Shaping a Minibinder Against a Pirellulaceae Excisionase

The target is an excisionase from Pirellulaceae, or possibly one domain of that protein. Its binding site spans several helices and their adjoining loops, with hydrophobic side chains lying among polar and charged ones.

Target sequence: MKTNLEKLERIQLISPEQLAQLLQVSQRTLRRMISAGKIITPKRVGRQLRWPLGDIQKWIEQGCPIPAGKR

The starting design is a helical minibinder of 93 residues: SKEFLKELLSIAEEVVAEWGGEEEDIGVISERELDRALRGFREIHRLLRNEPDGREKAKEVLRKMYRRDPRPIANMLSNPLKLLEAAEAANNQ

Predicted complex (target, then binder):
């Protein structure tokens, strides 16, 4: 029943509000940590920031590493 | 990988049992608390992958995190697993 839906859910885009709720921080805190390079880097979708659900899953599975490109 | 998360769940259940209870969700945690939890996740991941006694060392890291402040760690562990469970359920349906 959900074969096509499964594929769509894998590309679901997560908003900053949703990620802040998942991590249990305020959106202000989330934005600060994104700018500091401490959490998974969002993609730009138009004027908005989004994370593919699969990218968040991989980030967690890898132990929440510091995003590449900044050490 | 999913093996890391399964191992993390296993040691978390043991540590929570040692703690003797569950804390209610307290809502929003601070940047400092989240940063500490993420650093702890990274260390646990490294220990489970790279150390001969990695499981016991990772369990001790988790105990120290709980002793310092059990509420943010319990919430942090629960939320990532809920997200992954939802994604896995969607894939299986």
């Amino acid at each position: 029943m959900k074969t096509n839906l499964e594929k769509l859910e894998r590309i679901q885009l997560i908003s900053p509000e949703q990620l802040a709720q998942l991590l249990q921080v305020s959106q202000r805190t989330l934005r600060r940590m994104i700018s500091a390079g401490k959490i998974i880097t969002p993609k730009r979708v138009g004027r908005q920031l989004r994370w593919p659900l699969g990218d968040i899953q991989k980030w967690i599975e890898q132990g929440c590493p510091i995003p590449a490109g900044k050490r | 990988s999913k093996e890391f998360l399964k191992e993390l769940l296993s040691i978390a259940e043991e540590v929570v049992a040692e703690w003797g209870g569950e804390e209610e969700d307290i809502g929003v945690i601070s940047e400092r608390e989240l940063d500490r939890a993420l650093r702890g996740f990274r260390e646990i991941h490294r220990l489970l992958r790279n150390e001969p006694d990695g499981r016991e060392k990772a369990k001790e890291v988790l105990r120290k995190m709980y002793r310092r402040d059990p509420r943010p760690i319990a919430n942090m562990l629960s939320n990532p697993l809920k997200l992954l469970e939802a994604a896995e359920a969607a894939n299986n349906q």

All structures and binding effects here are model predictions, and experiments might show otherwise. Each trial introduces one or more mutations into the parent, the best design so far, and is compared with it. Mutations always refer to the binder.

In the first trial, H45R is predicted to loosen the grip on the target. The histidine, in helix 2, rests against the target's Q62 and G63. Arginine is longer and more flexible, but the variant cannot be placed reliably on the target, so contacts offer no explanation.

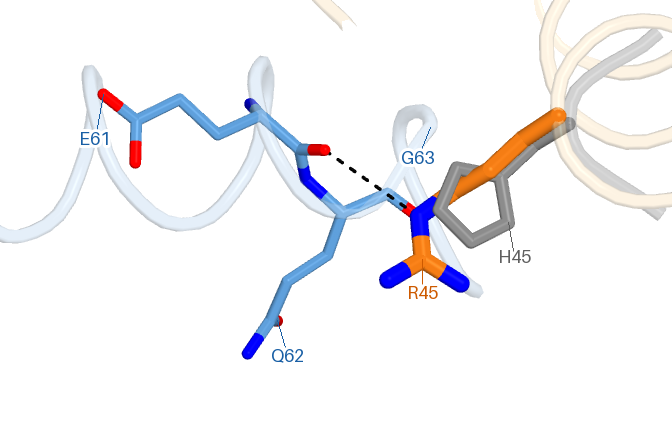
H45R near the target's E61, Q62 and G63, with the old side chain gray, the new one orange and target residues blue. Only one of the repeated predictions is pictured each time, with dashes for its possible hydrogen bonds; the text goes by what most predictions agree on, which may be fewer bonds.

E31M+R42L leaves a far weaker predicted binder, with no dependable pose. In the parent's helix 2, E31 forms salt bridges with the target's R32 and K38, while R42 hydrogen-bonds to the target backbone at G63 and C64 and lies along C64 to I66. Hydrophobic side chains cannot replace salt bridges or side-chain hydrogen bonds, although either mutation could be responsible.

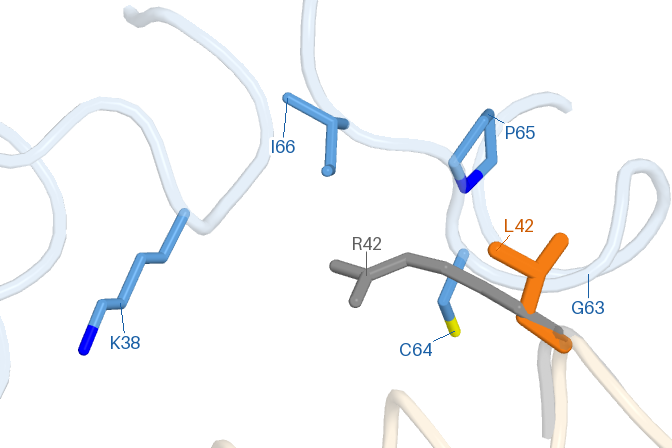
R42L laid onto the parent's pose, with the target's K38 and G63 to I66.

It would seem that L84V+A90P leaves predicted affinity about where it was. In helix 4, the smaller valine keeps the leucine's contact with the target's Q57 and adds I60. Position 90 has no lasting contact as either residue. The starting design remains the parent.

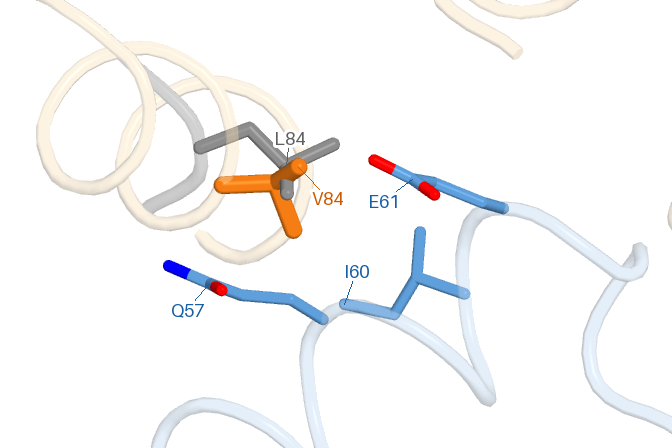
L84V beside the target's Q57, I60 and E61.

Carrying H45R+P80L, the binder is greatly improved in predicted binding and becomes the parent. In helix 4, P80 touches the target's I60, whereas leucine reaches both I60 and L22. The pose shifts, binder N79 gains a hydrogen bond to the backbone of the target's Q21, and R45 only grazes the target's G63. Since H45R alone fared worse, the gain probably depends on leucine, which suits both a helix and a hydrophobic patch, though P80L is not tested alone.

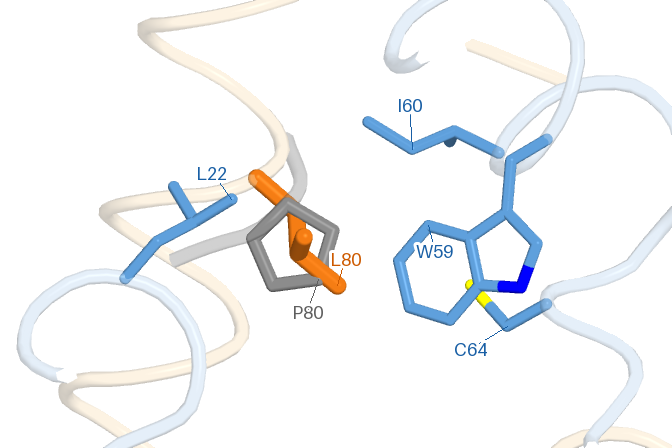
P80L with the target's L22, W59, I60 and C64.

The modelled grip of the V28A+A87L variant neither tightens nor loosens appreciably. In the loop before helix 2, alanine keeps the valine's contact with the target's V25 but loses Q24. In helix 4, L87 meets the same target residues as A87, L53 and Q57, so its extra bulk finds no new partner.

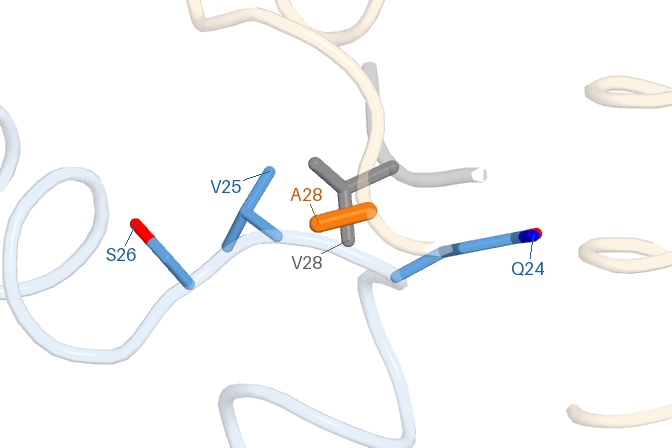
V28A beside the target's Q24, V25 and S26.

L34F makes for a much weaker binder in the predictions. Leucine and phenylalanine at this helix 2 position both contact the target's L23, V25 and M33. Nearby, however, binder L38 loses the target's W59 and I66, and binder I29 stops packing against the target's Q24. The rigid ring may displace its neighbours in this setting.

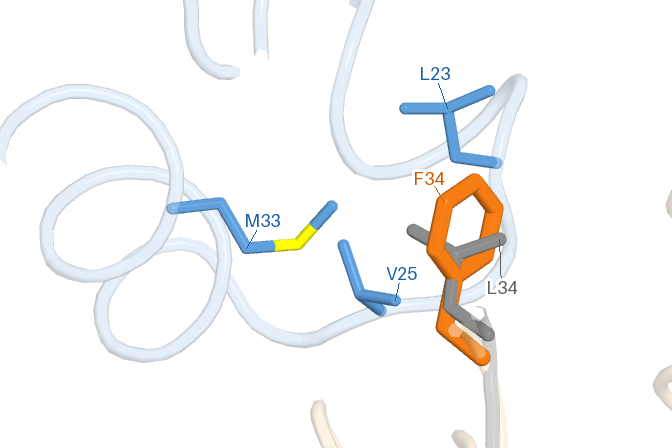
L34F among the target's L23, V25 and M33.

L34F+L38I appears to leave computed affinity lower. F34 touches the target's L23 and M33 but not V25, and I38, a helical turn away, retains only C64 of the leucine's target partners W59, C64 and I66. The setback is smaller than with L34F alone, suggesting that isoleucine helps accommodate the ring.

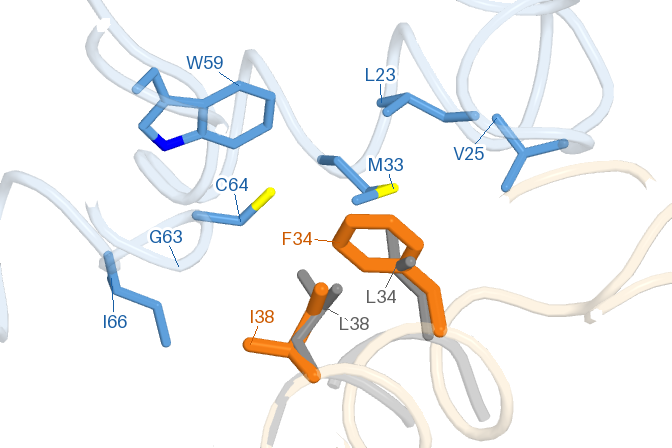
L34F+L38I with the target's L23, V25, M33, W59 and C64.

With I29Q, the binder is impaired in predicted binding relative to the parent. This loop residue pairs backbone to backbone with the target's Q24 and also packs against it. Glutamine preserves both interactions and adds a hydrogen bond to the backbone of the target's L23, but the pose shifts. The local contacts do not explain the decline.

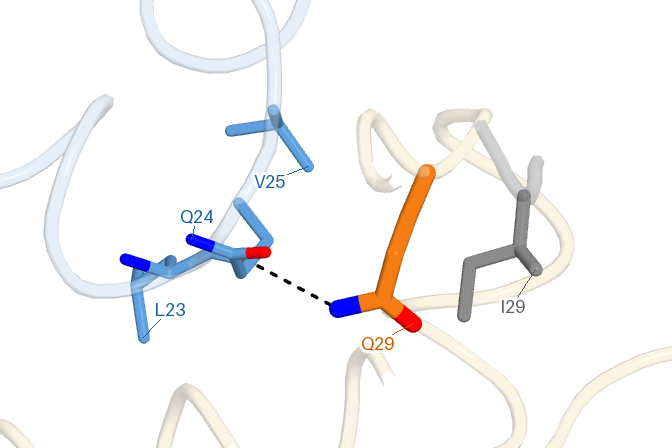
I29Q beside the target's L23, Q24 and V25.

The grip of the I29S variant is expected to loosen. Serine keeps the backbone hydrogen bond to the target's Q24 but loses the packing, and the pose again shifts. Both polar replacements fare worse despite keeping that bond, so the branched, hydrophobic isoleucine may help hold the loop in shape.

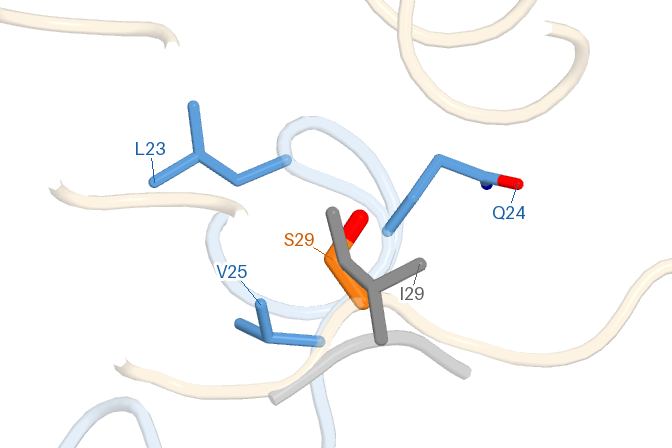
I29S with the target's L23, Q24 and V25.

P72Y gives a stronger predicted binder, which becomes the parent. The proline, in helix 4, scarcely reaches the target's Q24, whereas tyrosine packs against it, plausibly because a broad ring offers the glutamine more surface. The pose also shifts, and the backbone of binder S1, E3 and F4 gains hydrogen bonds to the target's Q57 or E61, so the benefit need not be entirely local.

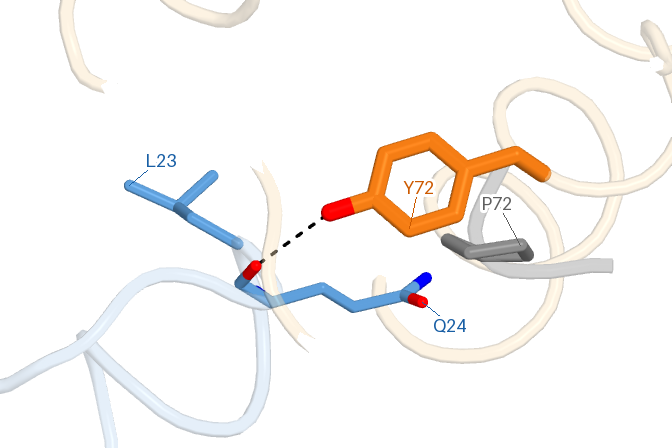
P72Y beside the target's L23 and Q24.

It would seem that E3H+N79W leaves predicted affinity far lower. In helix 1, H3 loses the backbone hydrogen bond that E3 makes to the target's E61. In helix 4, N79 only brushes the target's L22, while tryptophan covers L22, L23 and I60. Yet binder Y72 loses the target's Q24. The large indole may crowd the interface, although its effect cannot be separated from that of E3H.

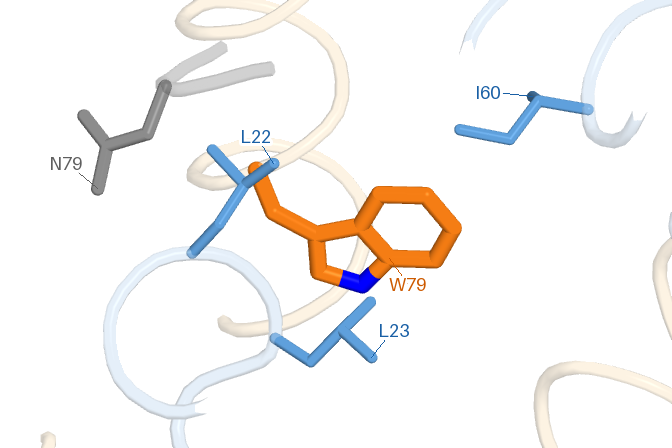
N79W against the target's L22, L23 and I60.

Carrying V28K, the binder is essentially unchanged in modelled binding. Lysine keeps the target's V25 and exchanges Q24 for S26, suggesting a tolerant loop position. The backbone hydrogen bonds from binder E3 and F4 to the target's E61 disappear without evident cost, which argues against their being essential.

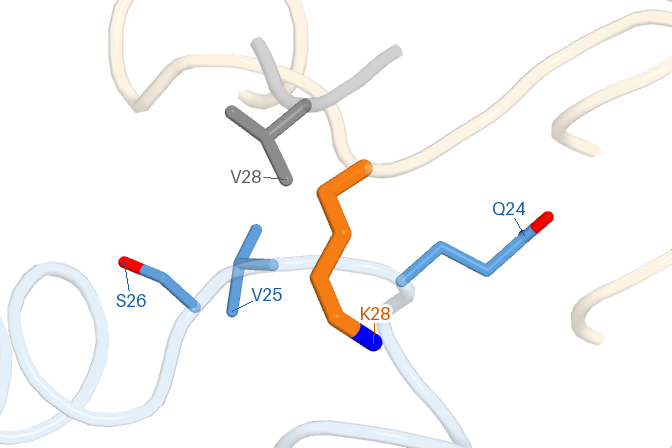
V28K beside the target's Q24, V25 and S26.

The predicted grip of the L38M+R42K variant loosens greatly. Methionine keeps the target's C64 but loses W59. Lysine touches only the target's G63, giving up the arginine's hydrogen bond to the C64 backbone and its packing along C64, P65 and I66. Positive charge may be insufficient without arginine's flat, hydrogen-bonding guanidinium group, but neither mutation is isolated.

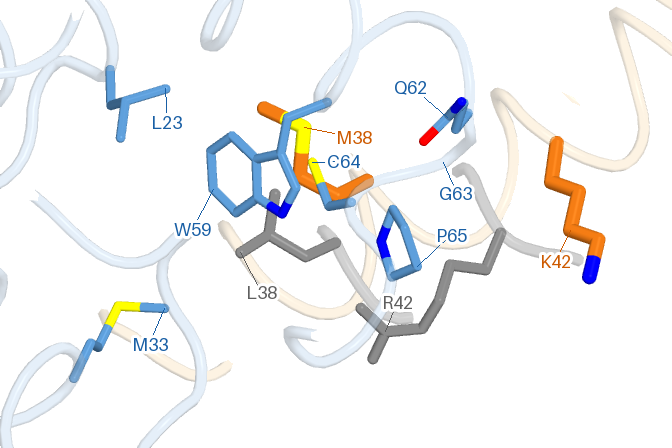
L38M+R42K with the target's W59, G63, C64 and P65.

K2E leaves the design a weaker binder by prediction. Both residues, at the start of helix 1, make only glancing contact with the target's Q57 and E61. The reversal places a negative charge near that glutamate, and repulsion could account for the decline even without close packing.

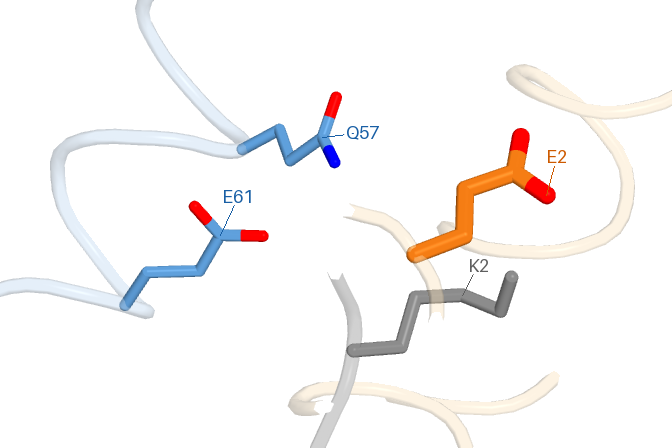
K2E near the target's Q57 and E61.

S1N+K2H seems to leave expected affinity much as it was. The terminal residue keeps its backbone hydrogen bond to the target's Q57, which needs no particular side chain, and H2 packs against that glutamine more closely than K2 does. Because histidine is largely neutral, avoiding an acid at position 2 may matter more than retaining a positive charge.

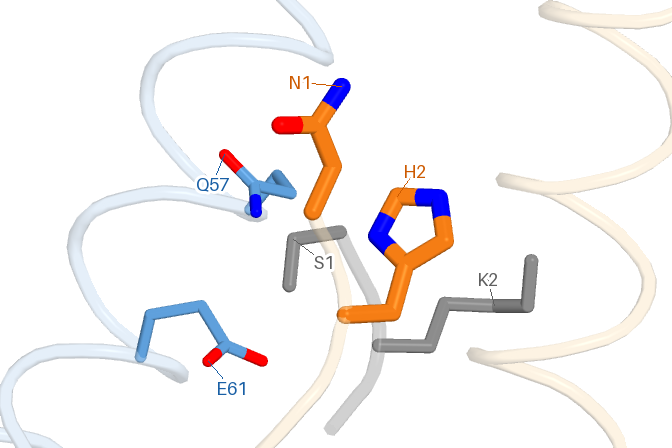
S1N+K2H beside the target's Q57 and E61.

With L34G+A87Q, the binder is severely impaired in predicted binding. Glycine gives up the leucine's packing on the target's L23 and V25 and only skims M33. Glutamine turns the alanine's faint contacts into packing on the target's L53 and a hydrogen bond to the Q12 backbone. Lost hydrophobic contact and glycine's poor support for a helix are plausible causes, though the two mutations are not separated.

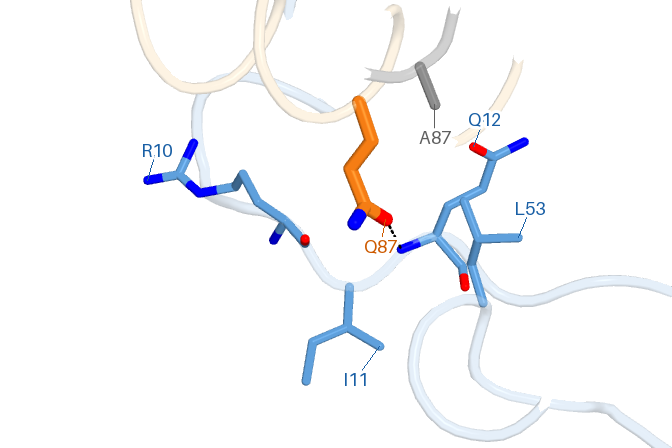
A87Q with the target's R10, I11, Q12 and L53.

The grip of the L34Y+L38I variant is predicted to tighten, and it becomes the parent. Y34 keeps only M33 of the leucine's target partners, and I38 keeps the target's C64 while losing W59. Elsewhere, the backbone of binder G27 gains a hydrogen bond to the target's Q24. The reduced local packing does not explain the gain. Tyrosine's hydroxyl may suit a partly exposed position better than phenylalanine does, but L34F+L38I was tried before P72Y, so the comparison is imperfect.

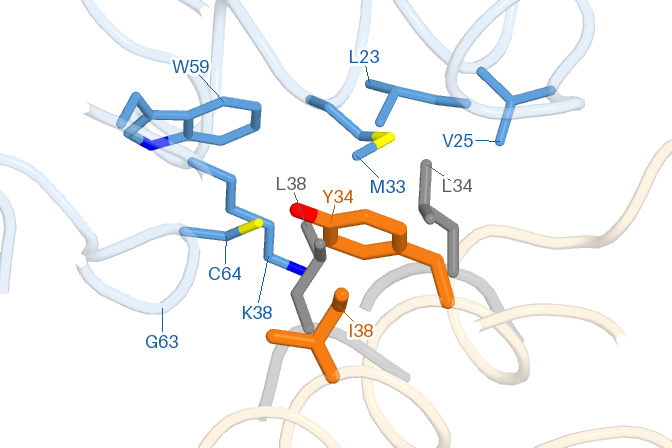
L34Y+L38I with the target's L23, V25, M33, W59 and C64.

V28M+E31Q leaves a predicted binder about as good as the parent. Methionine extends from the target's V25 to Q24 and S26. Glutamine stays against the target's M33 but forfeits the salt bridges to R32 and K38. Either those bridges contribute little here, or the added loop packing offsets their loss.

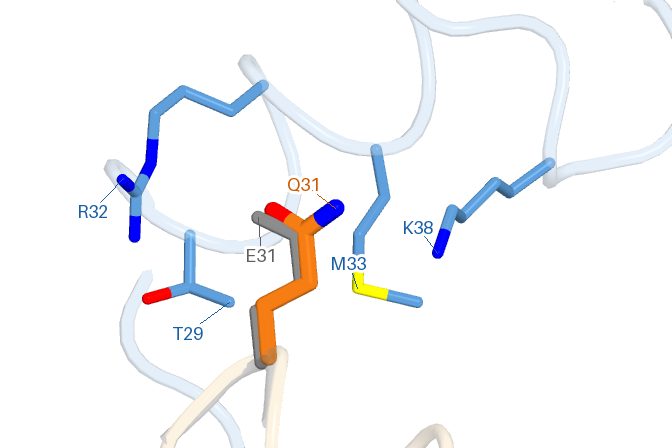
E31Q with the target's T29, R32, M33 and K38.

It would seem that F4K leaves computed affinity about level. The phenylalanine in helix 1 hardly touches the target's E61, and lysine makes no persistent contact despite its complementary charge. The parent is retained.

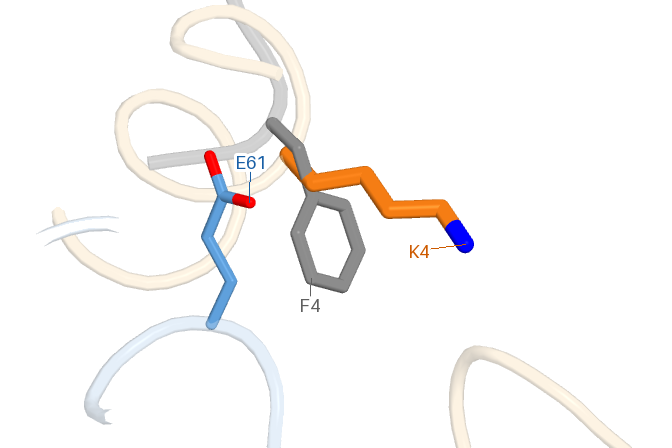
F4K near the target's E61.

The best design overall carries L34Y+L38I+H45R+P72Y+P80L. It is predicted to bind far better than the starting design, with a confidently modelled interface.

Final sequence: SKEFLKELLSIAEEVVAEWGGEEEDIGVISEREYDRAIRGFREIRRLLRNEPDGREKAKEVLRKMYRRDPRYIANMLSNLLKLLEAAEAANNQ

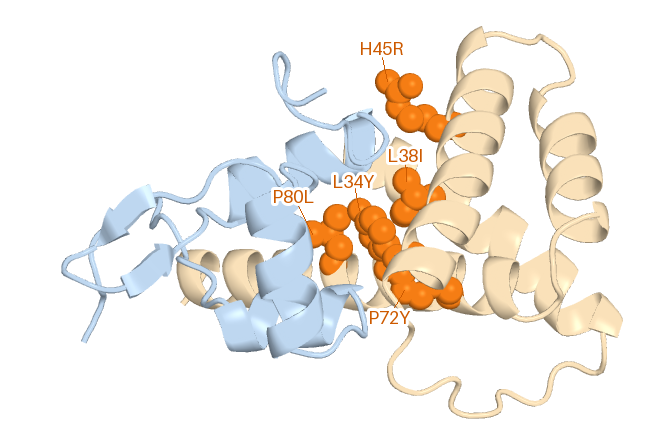
The final complex, with the target pale blue, the binder pale orange and side chains that differ from the start as orange spheres.

The predictions favor a binder that covers the target's L22, L23, L53, I60 and C64 with hydrophobic side chains and hydrogen-bonds to the neighbouring backbone. Helix 4 supplies most of this cover through M76, L80, L83 and L84, while its Y72 and N79 bond to the backbone of the target's L23 and L22. In helix 2, the favored arrangement pairs Y34 against the target's M33 with I38 against its C64, alongside F41 on the target's I60. R42 and R45 bond to the target backbone at E61, G63 and C64, although R45 is favored only in the company of L80. The loop pairs with the target's Q24 and fares best with isoleucine at 29. Binder E31 and D35 complement the target's basic R32 and K38, though the charge at 31 may be dispensable.

The predictions disfavor a polar residue at binder position 29, an acid at 2 and phenylalanine at 34. On the less certain evidence of paired mutations, they also caution against glycine at 34, tryptophan at 79 and replacing R42. Positions 4 and 28 appear permissive, and additional contacts alone do not reliably improve predicted binding.